Client: The target is an HNH endonuclease from Streptomyces: MTAPETAEYPAGIRAAATRLGLTPAAYMTKKDAGLKWCRACKEWRPLAEYKPSTSTDDGVRPLCTRHYKPRQATPITHGLNGYQRGCRCSECRAAHAREQVRIRAERRADPARADRAGHGKRATYNNYGCRCPECKAVHSQHMRAYRLRNQRGLAT

The starting minibinder is: NDYADNLESALDYLAKNSDDEEVRALAKEMKAALAEYRAEKAEGKVDEDDLAEYIKGKIEDGEDLDIELDDDDITLKYDGDTYTDPNQ

In silico complex, binder last:
């Protein structure tokens, strides 16, 4: 008995094929033929019908040129949304700081989440607010390495 | 695992706080994909290294989505914009 065809494909390919109701082999046949699914057309279209993109693995946008609509810039609203959009004015930084305090306090009130996430991890320190010795140690190690790389604490 | 928890936290932030309807909808779709990932991980069908690839495969805009996982940090790139992990 041969292994199922799906077992030989990367998880992302298997997930994408399932989303479209295809086997991974059928999905890859389309991709190998130079086609990409356009969700707006609900059709497979040649890659030449898509605009270039530097942010995608296949170098093109997910919608064909018939349906691609560039996002319109929205005004920046100061606060949490402004911070998320890249604004670092005092109001946006203060809103972000307050939200971080609130989130960490909420997570510290539920230590079972930190236990399930596992200790000695920077993510557990950051996301669950755990300050056990193991979590503090990895956070300190990370901050030392980060400062050495960036000299002034800049993050990217 | 910690990457899935970090991603969920970032998605919760975006779904609640982004002023862009498309970004909020994308975040909600990614949360659903993340739930599917966790179910398949519990069944042994995927592992931690598959997380970003799996999410990108489940999302209709996934090929325009880039998820960077570096030392527990999450960076999301979509449609030319960058969204950082709010827990940093």
């Amino acid at each position: 008995m041969t292994a199922p065809e799906t077992a030989e494909y990367p998880a992302g390919i298997r997930a994408a094929a399932t989303r479209l109701g295809l086997t991974p082999a059928a999905y890859m046949t389309k991709k190998d033929a130079g086609l990409k699914w356009c969700r707006a057309c609900k059709e497979w279209r040649p890659l030449a019908e898509y605009k270039p993109s530097t942010s995608t693995d296949d170098g093109v946008r997910p919608l064909c040129t018939r349906h691609y609509k560039p996002r319109q810039a929205t005004p920046i609203t100061h606060g949490l949304n402004g911070y998320q959009r890249g604004c670092r004015c005092s109001e946006c930084r203060a809103a972000h700081a307050r939200e971080q305090v609130r989130i960490r306090a909420e997570r510290r009130a539920d230590p079972a989440r930190a236990d399930r996430a596992g200790h000695g991890k920077r993510a557990t320190y950051n996301n669950y607010g755990c300050r056990c010795p193991e979590c503090k140690a990895v956070h300190s190690q990370h901050m030392r390495a980060y400062r050495l790389r960036n000299q002034r604490g800049l993050a990217t | 695992n910690d990457y899935a928890d970090n991603l969920e936290s970032a998605l919760d932030y975006l779904a609640k706080n982004s002023d862009d309807e498309e970004v909020r909808a994308l975040a909600k779709e990614m949360k659903a994909a993340l739930a599917e990932y966790r179910a398949e991980k519990a069944e042994g069908k995927v592992d931690e290294d598959d997380l970003a690839e799996y999410i990108k495969g489940k999302i209709e805009d996934g090929e325009d989505l880039d998820i960077e996982l570096d030392d527990d940090d999450i960076t999301l790139k979509y449609d030319g914009d960058t969204y950082t992990d709010p827990n940093q």

What is the site like?

Consultant: It is rich in arginine, running from a small-residue helical patch at target Ala11, Gly12 and Ala15, past Arg39, Arg61 and Arg71, to Ile103 and Arg107. All structures and binding effects here are computed, not measured. Each variant is compared with the template, the best design so far.

Client: The starting binder has no reliable pose, so no known contacts. What about tryptophan in place of Asn17, glutamine in place of Glu53, glutamate in place of Gly57 and tyrosine in place of Ile59?

Consultant: This variant is predicted to bind more weakly. It also lacks a reliable pose, so contacts cannot explain why.

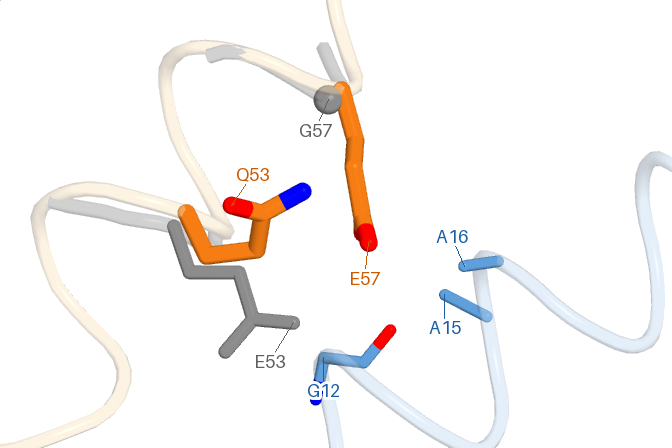
Glu57 and Gln53 near target Gly12, Ala15 and Ala16, with old side chains gray, new ones orange and target residues blue. Only one of the repeated predictions is pictured each time, with dashes for its possible hydrogen bonds; only those that persist from model to model count as bonds in the text.

Client: From the same start, what about leucine in place of Val46, arginine in place of Lys58, tyrosine in place of Glu63 and isoleucine in place of Asn87?

Consultant: These are expected to enhance affinity greatly, and become the template. A pose emerges: Leu46 rests on target Ala11, Arg58 on Ala15, and Tyr63 grazes Arg39 and Pro62. Ile87 packs against target Ile103 and hydrogen-bonds through its backbone to Gln100. Added nonpolar contact may help, though no mutation can be singled out.

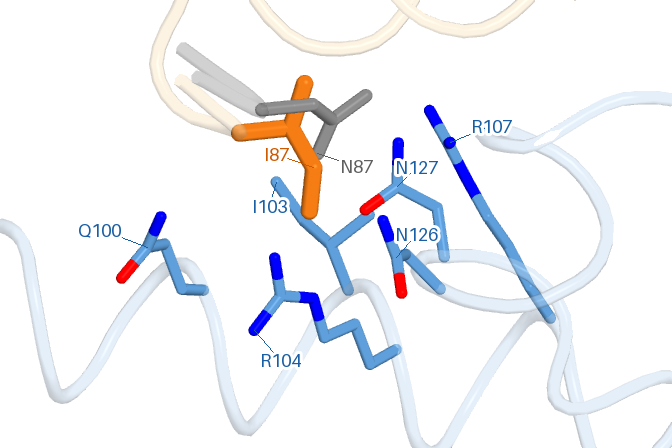
Isoleucine in place of Asn87, near target Gln100 and Ile103.

Client: Tyr13 contacts target Leu80, Asn81 and Gln84, Leu65 brushes Ser55 and Thr56, and Asp79 contacts Arg61 and Arg71. Suppose we put threonine in place of Tyr13, glutamate in place of Leu46, asparagine in place of Leu65 and glutamate in place of Asp79?

Consultant: Predicted binding is weaker. Glu46 and Asn65 make no lasting contact, Thr13 loses the hydrogen bond to target Asn81, and Glu79 keeps the Arg61 salt bridge but leaves Arg71. Making both leucines polar plausibly costs packing.

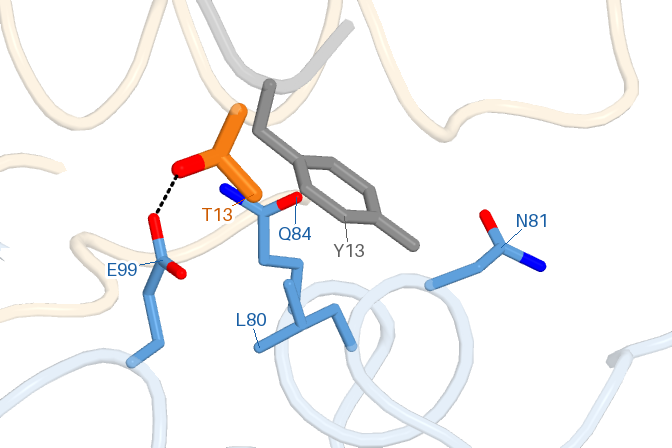
Threonine in place of Tyr13, near target Leu80, Asn81 and Gln84.

Client: Gly57's backbone bonds to target Ala16 and Arg19, and Asp81 pairs with Arg71 and Arg85. What about phenylalanine in place of Leu46, arginine in place of Gly57, leucine in place of Arg58 and alanine in place of Asp81?

Consultant: They are expected to reduce affinity sharply, leaving no dependable pose. Alanine cannot form Asp81's salt bridges, and arginine may crowd the helix contact that glycine allows.

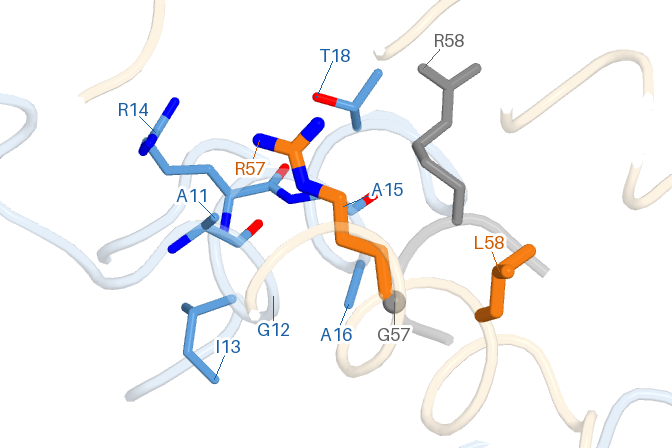
Arg57 and Leu58 overlaid near target Gly12, Ala15 and Ala16.

Client: Ser9 hydrogen-bonds to target Arg107, while Val23 skims Arg71. How about glutamate in place of Ser9 and isoleucine in place of Val23?

Consultant: The pair is predicted to bind more tightly and is carried forward. Glu9 forms a salt bridge with target Arg107 and packs on Asn127 and Tyr128, while Ile23 still only skims Arg71. Tyr13 moves to bond with target Glu99. The new charge pairing is a plausible, unisolated cause.

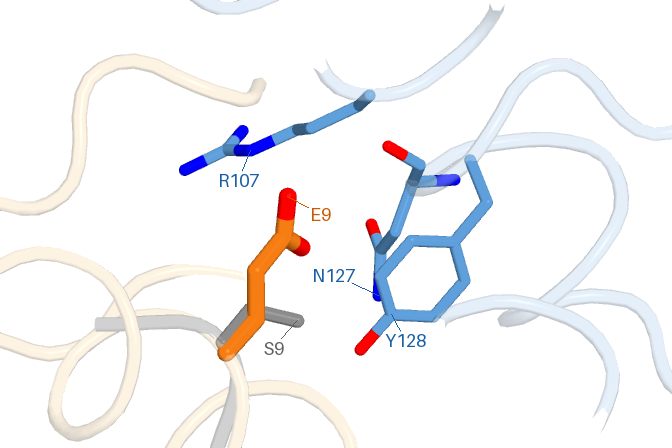
Glutamate in place of Ser9, near target Arg107, Asn127 and Tyr128.

Client: Lys45's backbone bonds to target Arg14, Asp50 lies on Ala11, and Asp79 on Arg71. What follows from alanine in place of Glu9, leucine in place of Lys45, glutamate in place of Asp50 and glutamine in place of Asp79?

Consultant: The variant is predicted to bind far more weakly, and its placement becomes uncertain. Removing two acids that face target arginines may contribute.

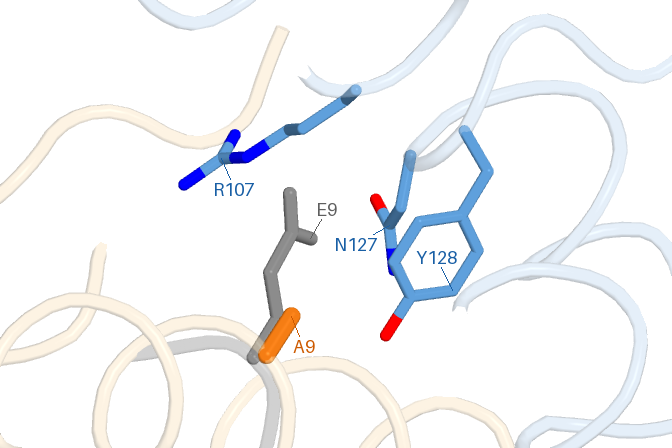
Alanine in place of Glu9, overlaid near target Arg107 and Tyr128.

Client: Asp12 has no regular partner, and Gly57 sits lightly against target Gly12, Ala15, Ala16 and Arg19. What about glutamine in place of Asp12 and isoleucine in place of Gly57?

Consultant: Expect a large reduction in affinity, with no trustworthy pose. I suspect position 57, where a branched side chain would have little room between the helices.

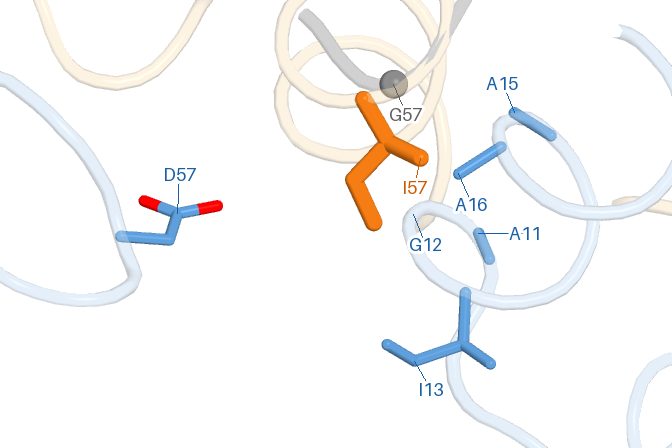
Isoleucine in place of Gly57, overlaid near target Gly12, Ala15 and Ala16.

Client: Asn17 bonds to target Arg102, Tyr63 grazes Thr56 and Pro62, and Asp64 engages Ser53, Ser55 and Arg61. Consider histidine in place of Asn17, phenylalanine in place of Lys45, methionine in place of Tyr63 and serine in place of Asp64.

Consultant: That set is expected to reduce affinity. Phe45 keeps the backbone bond to target Arg14 and adds packing on Thr6, but His17 scarcely reaches Arg102 and Met63 loses contact. Ser64 holds target Ser55 without the Arg61 salt bridge, so lost polar pairings may outweigh the added packing.

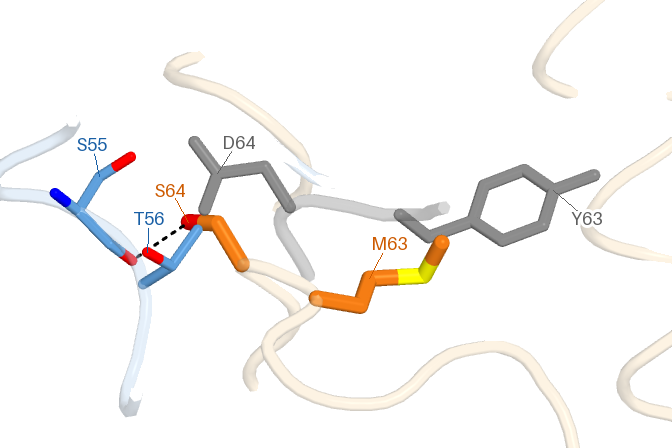
Ser64 and Met63 near target Ser55 and Thr56.

Client: Asp49 and Glu68 have no steady partners, while Asp85 pairs with target Arg107. What about serine in place of Asp49, glutamate in place of Asp64, isoleucine in place of Glu68 and tyrosine in place of Asp85?

Consultant: This is predicted to bind much more tightly and becomes the template. The pose shifts: Glu64 retains target Arg61 and packs on Thr56, while Tyr85 lies against Ile103. The backbones of Pro86 and Ile87 now bond to target Arg107. Ser49 and Ile68 make no steady contact. A better seated tail may explain the gain, although several contacts near the binder's N-terminus disappear.

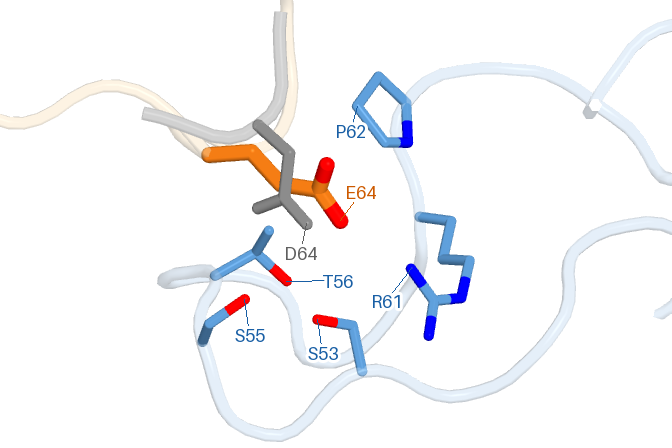
Glutamate in place of Asp64, near target Thr56 and Arg61.

Client: Asn6 is unengaged, and Tyr13 contacts target Glu99 and Ile103. What about histidine in place of Asn6, arginine in place of Tyr13, glutamate in place of Asp50 and phenylalanine in place of Tyr85?

Consultant: Weaker binding is predicted, in a shifted pose. His6 bonds to target Arg107 and Tyr128, and Glu50 stays on Ala11. However, Arg13 merely packs on target Glu99, and Phe85 moves to Gln84. Both leave target Ile103, suggesting that aromatic cover there matters.

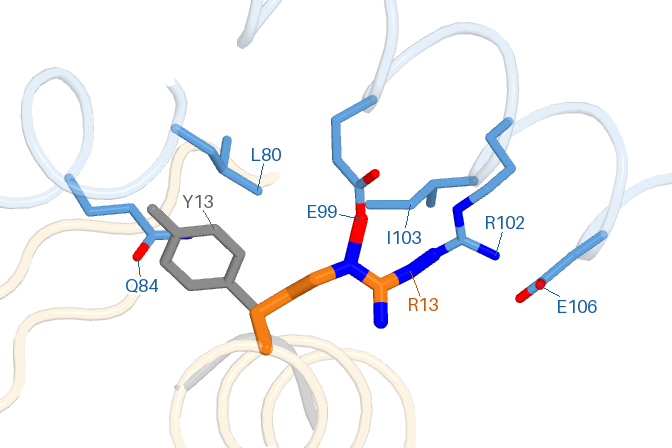
Arginine in place of Tyr13, near target Glu99 and Ile103.

Client: Glu53 packs on target Ala11 and Gly12, bonding to the latter's backbone, and Asp81 still bridges Arg71 and Arg85. How about arginine in place of Glu53 and glutamate in place of Asp81?

Consultant: These are expected to reduce affinity substantially. Arg53 hardly contacts target Gly12 and Asp57, and Glu81 keeps Arg85 but loses Arg71. Gly57's bond to target Arg19 also goes. The longer acid may fit poorly between the arginines, and added positive charge may suit this basic surface badly.

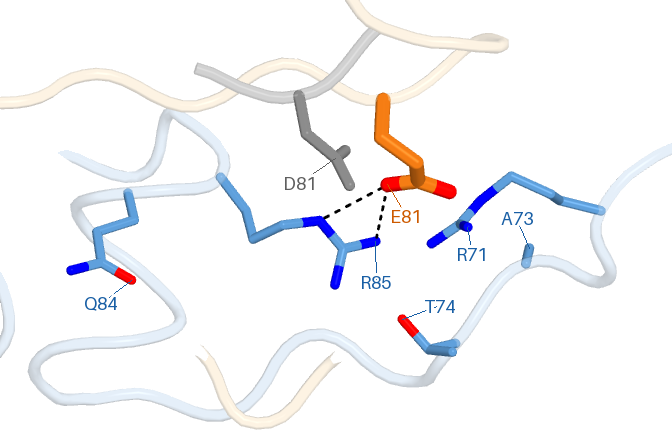
Glutamate in place of Asp81, near target Arg71 and Arg85.

Client: Leu46 and Glu53 both touch target Ala11. What about alanine in place of Leu46 and valine in place of Glu53?

Consultant: Predicted affinity is essentially unchanged, and the template stays. Ala46 only brushes target Arg14, and Val53 brushes Gly12 and Asp57. New contacts may compensate, including Tyr54 on target Ala11 and a salt bridge from Glu40 to target Arg14. Neither original side chain looks indispensable.

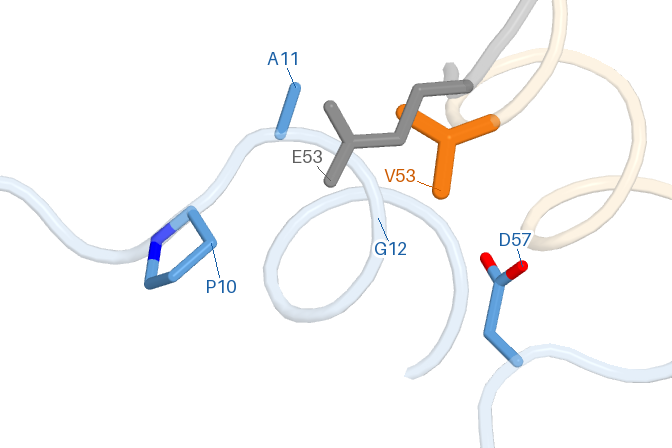
Valine in place of Glu53, near target Ala11 and Gly12.

Client: Arg58 rests on target Ala15, Glu60 pairs with Arg39, Tyr83 packs on Gln84, and Ile87's backbone bonds to Arg107 and Asn127. Suppose we put lysine in place of Arg58, aspartate in place of Glu60, alanine in place of Tyr83 and valine in place of Ile87?

Consultant: The variant is predicted to bind much more weakly. Lys58 keeps target Ala15, but Asp60 loses Arg39, Ala83 barely meets Gln84, and Val87 loses both backbone bonds. Shorter side chains seem to sacrifice reach and loosen the tail.

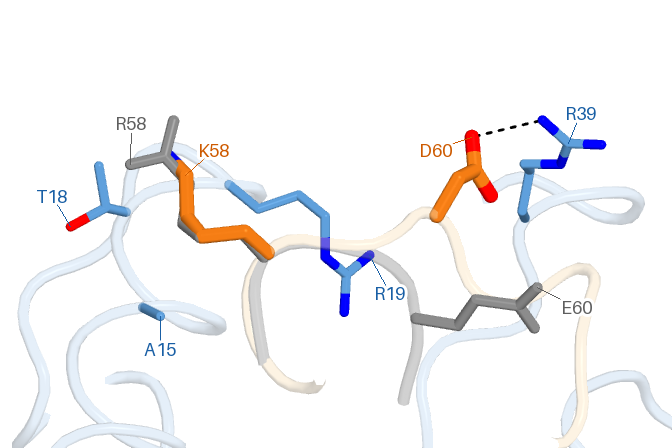
Asp60 and Lys58 near target Ala15, Arg19 and Arg39.

Client: Glu22 lies against target Arg71, and Gly57's backbone bonds to Arg19. What about asparagine in place of Glu22, asparagine in place of Glu53, tyrosine in place of Gly57 and serine in place of Tyr83?

Consultant: A steep reduction in affinity is expected. Asn22 disengages, while Asn53 and Ser83 retain only glancing contact. Tyr57 packs on target Gly12 and bonds to target Asp57, but the pose shifts and Asp81 loses target Arg85. Bulk at position 57 may again displace the binder.

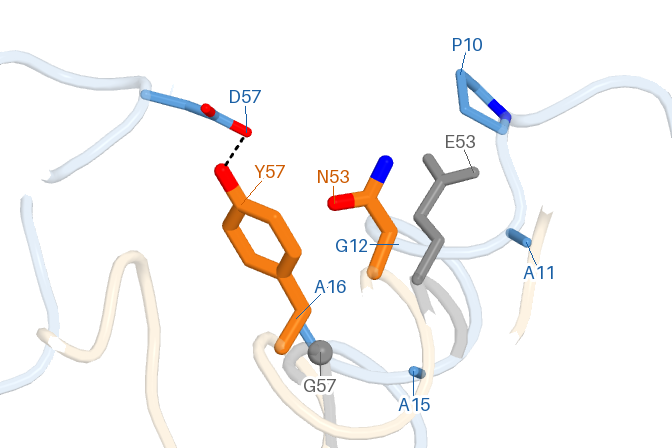
Tyr57 and Asn53 near target Gly12 and Asp57.

Client: Glu9 now packs and hydrogen-bonds with target Tyr128, and Ile87 holds Arg107 and Asn127. How about aspartate in place of Glu9 and alanine in place of Ile87?

Consultant: Binding is predicted to be far weaker. Asp9 pairs with target Arg107 and Arg113 but approaches the like-charged Glu106. Ala87's backbone switches to target Gln100, and Tyr13 leaves Glu99 and Ile103. The new salt bridges apparently cannot offset this rearrangement.

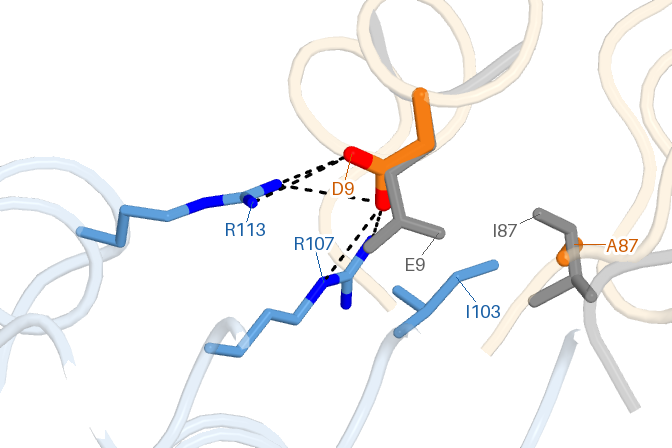
Asp9 and Ala87 with target Ile103, Arg107 and Arg113.

Client: Tyr54 packs on target Ala15, and Ile59 skims Arg19 and Arg39. What about aspartate in place of Glu9, glutamine in place of Glu53, aspartate in place of Tyr54 and tyrosine in place of Ile59?

Consultant: These are expected to reduce affinity. Asp9 bonds to target Arg116 and Tyr128, and Tyr59 to Arg39. Yet Gln53 and Asp54 hardly touch the small-residue patch, and Lys45 and Asp50 lose their contacts, so poorer helix packing may be responsible.

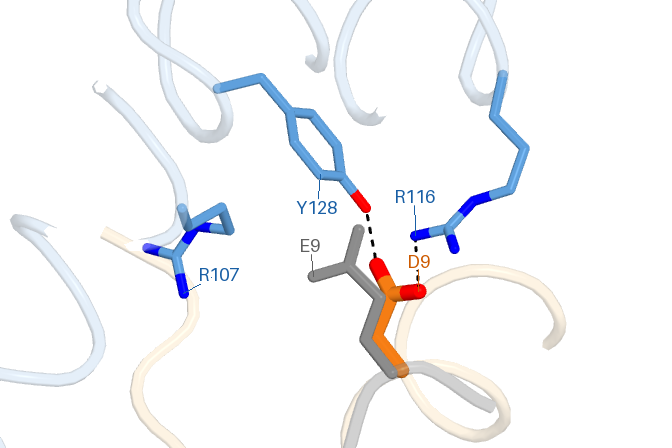
Aspartate in place of Glu9, near target Arg116 and Tyr128.

Client: Which design is best overall?

Consultant: The template that gained Ser49, Glu64, Ile68 and Tyr85, predicted to bind far more tightly than the start, with a confidently modelled interface: NDYADNLEEALDYLAKNSDDEEIRALAKEMKAALAEYRAEKAEGKLDESDLAEYIKGRIEDGYELDIILDDDDITLKYDGDTYTYPIQ

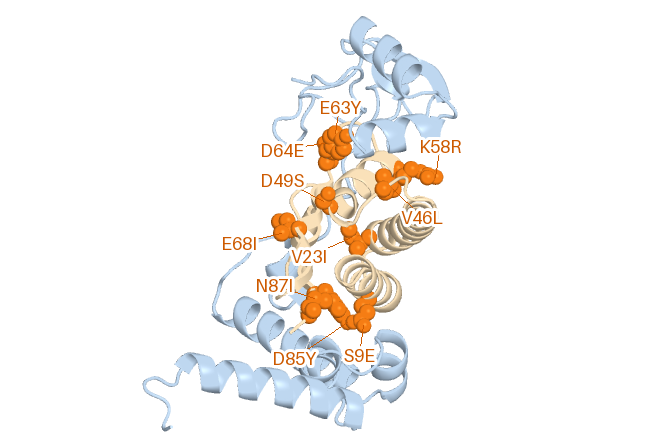
The final complex, target pale blue and binder pale orange, with side chains differing from the start as orange spheres.

Client: What does this target want from a binder?

Consultant: The predictions favor well-placed acids: Glu60 for target Arg39, Glu64 for Arg61, Asp81 between Arg71 and Arg85, and Glu9 beside Tyr128. They favor glycine at binder position 57, with Tyr54 and Arg58 covering target Ala15, while positions 46 and 53 tolerate some change. Tyr13 and Tyr85 cover target Ile103, Tyr83 packs on Gln84, and Pro86 and Ile87 present their backbone to Arg107.

Mutations always come in groups here, so individual roles remain inferences. Still, the predictions argue against bulk at 57, shorter acids at 9 and 60, a longer or missing acid at 81, and smaller side chains at 83 and 87.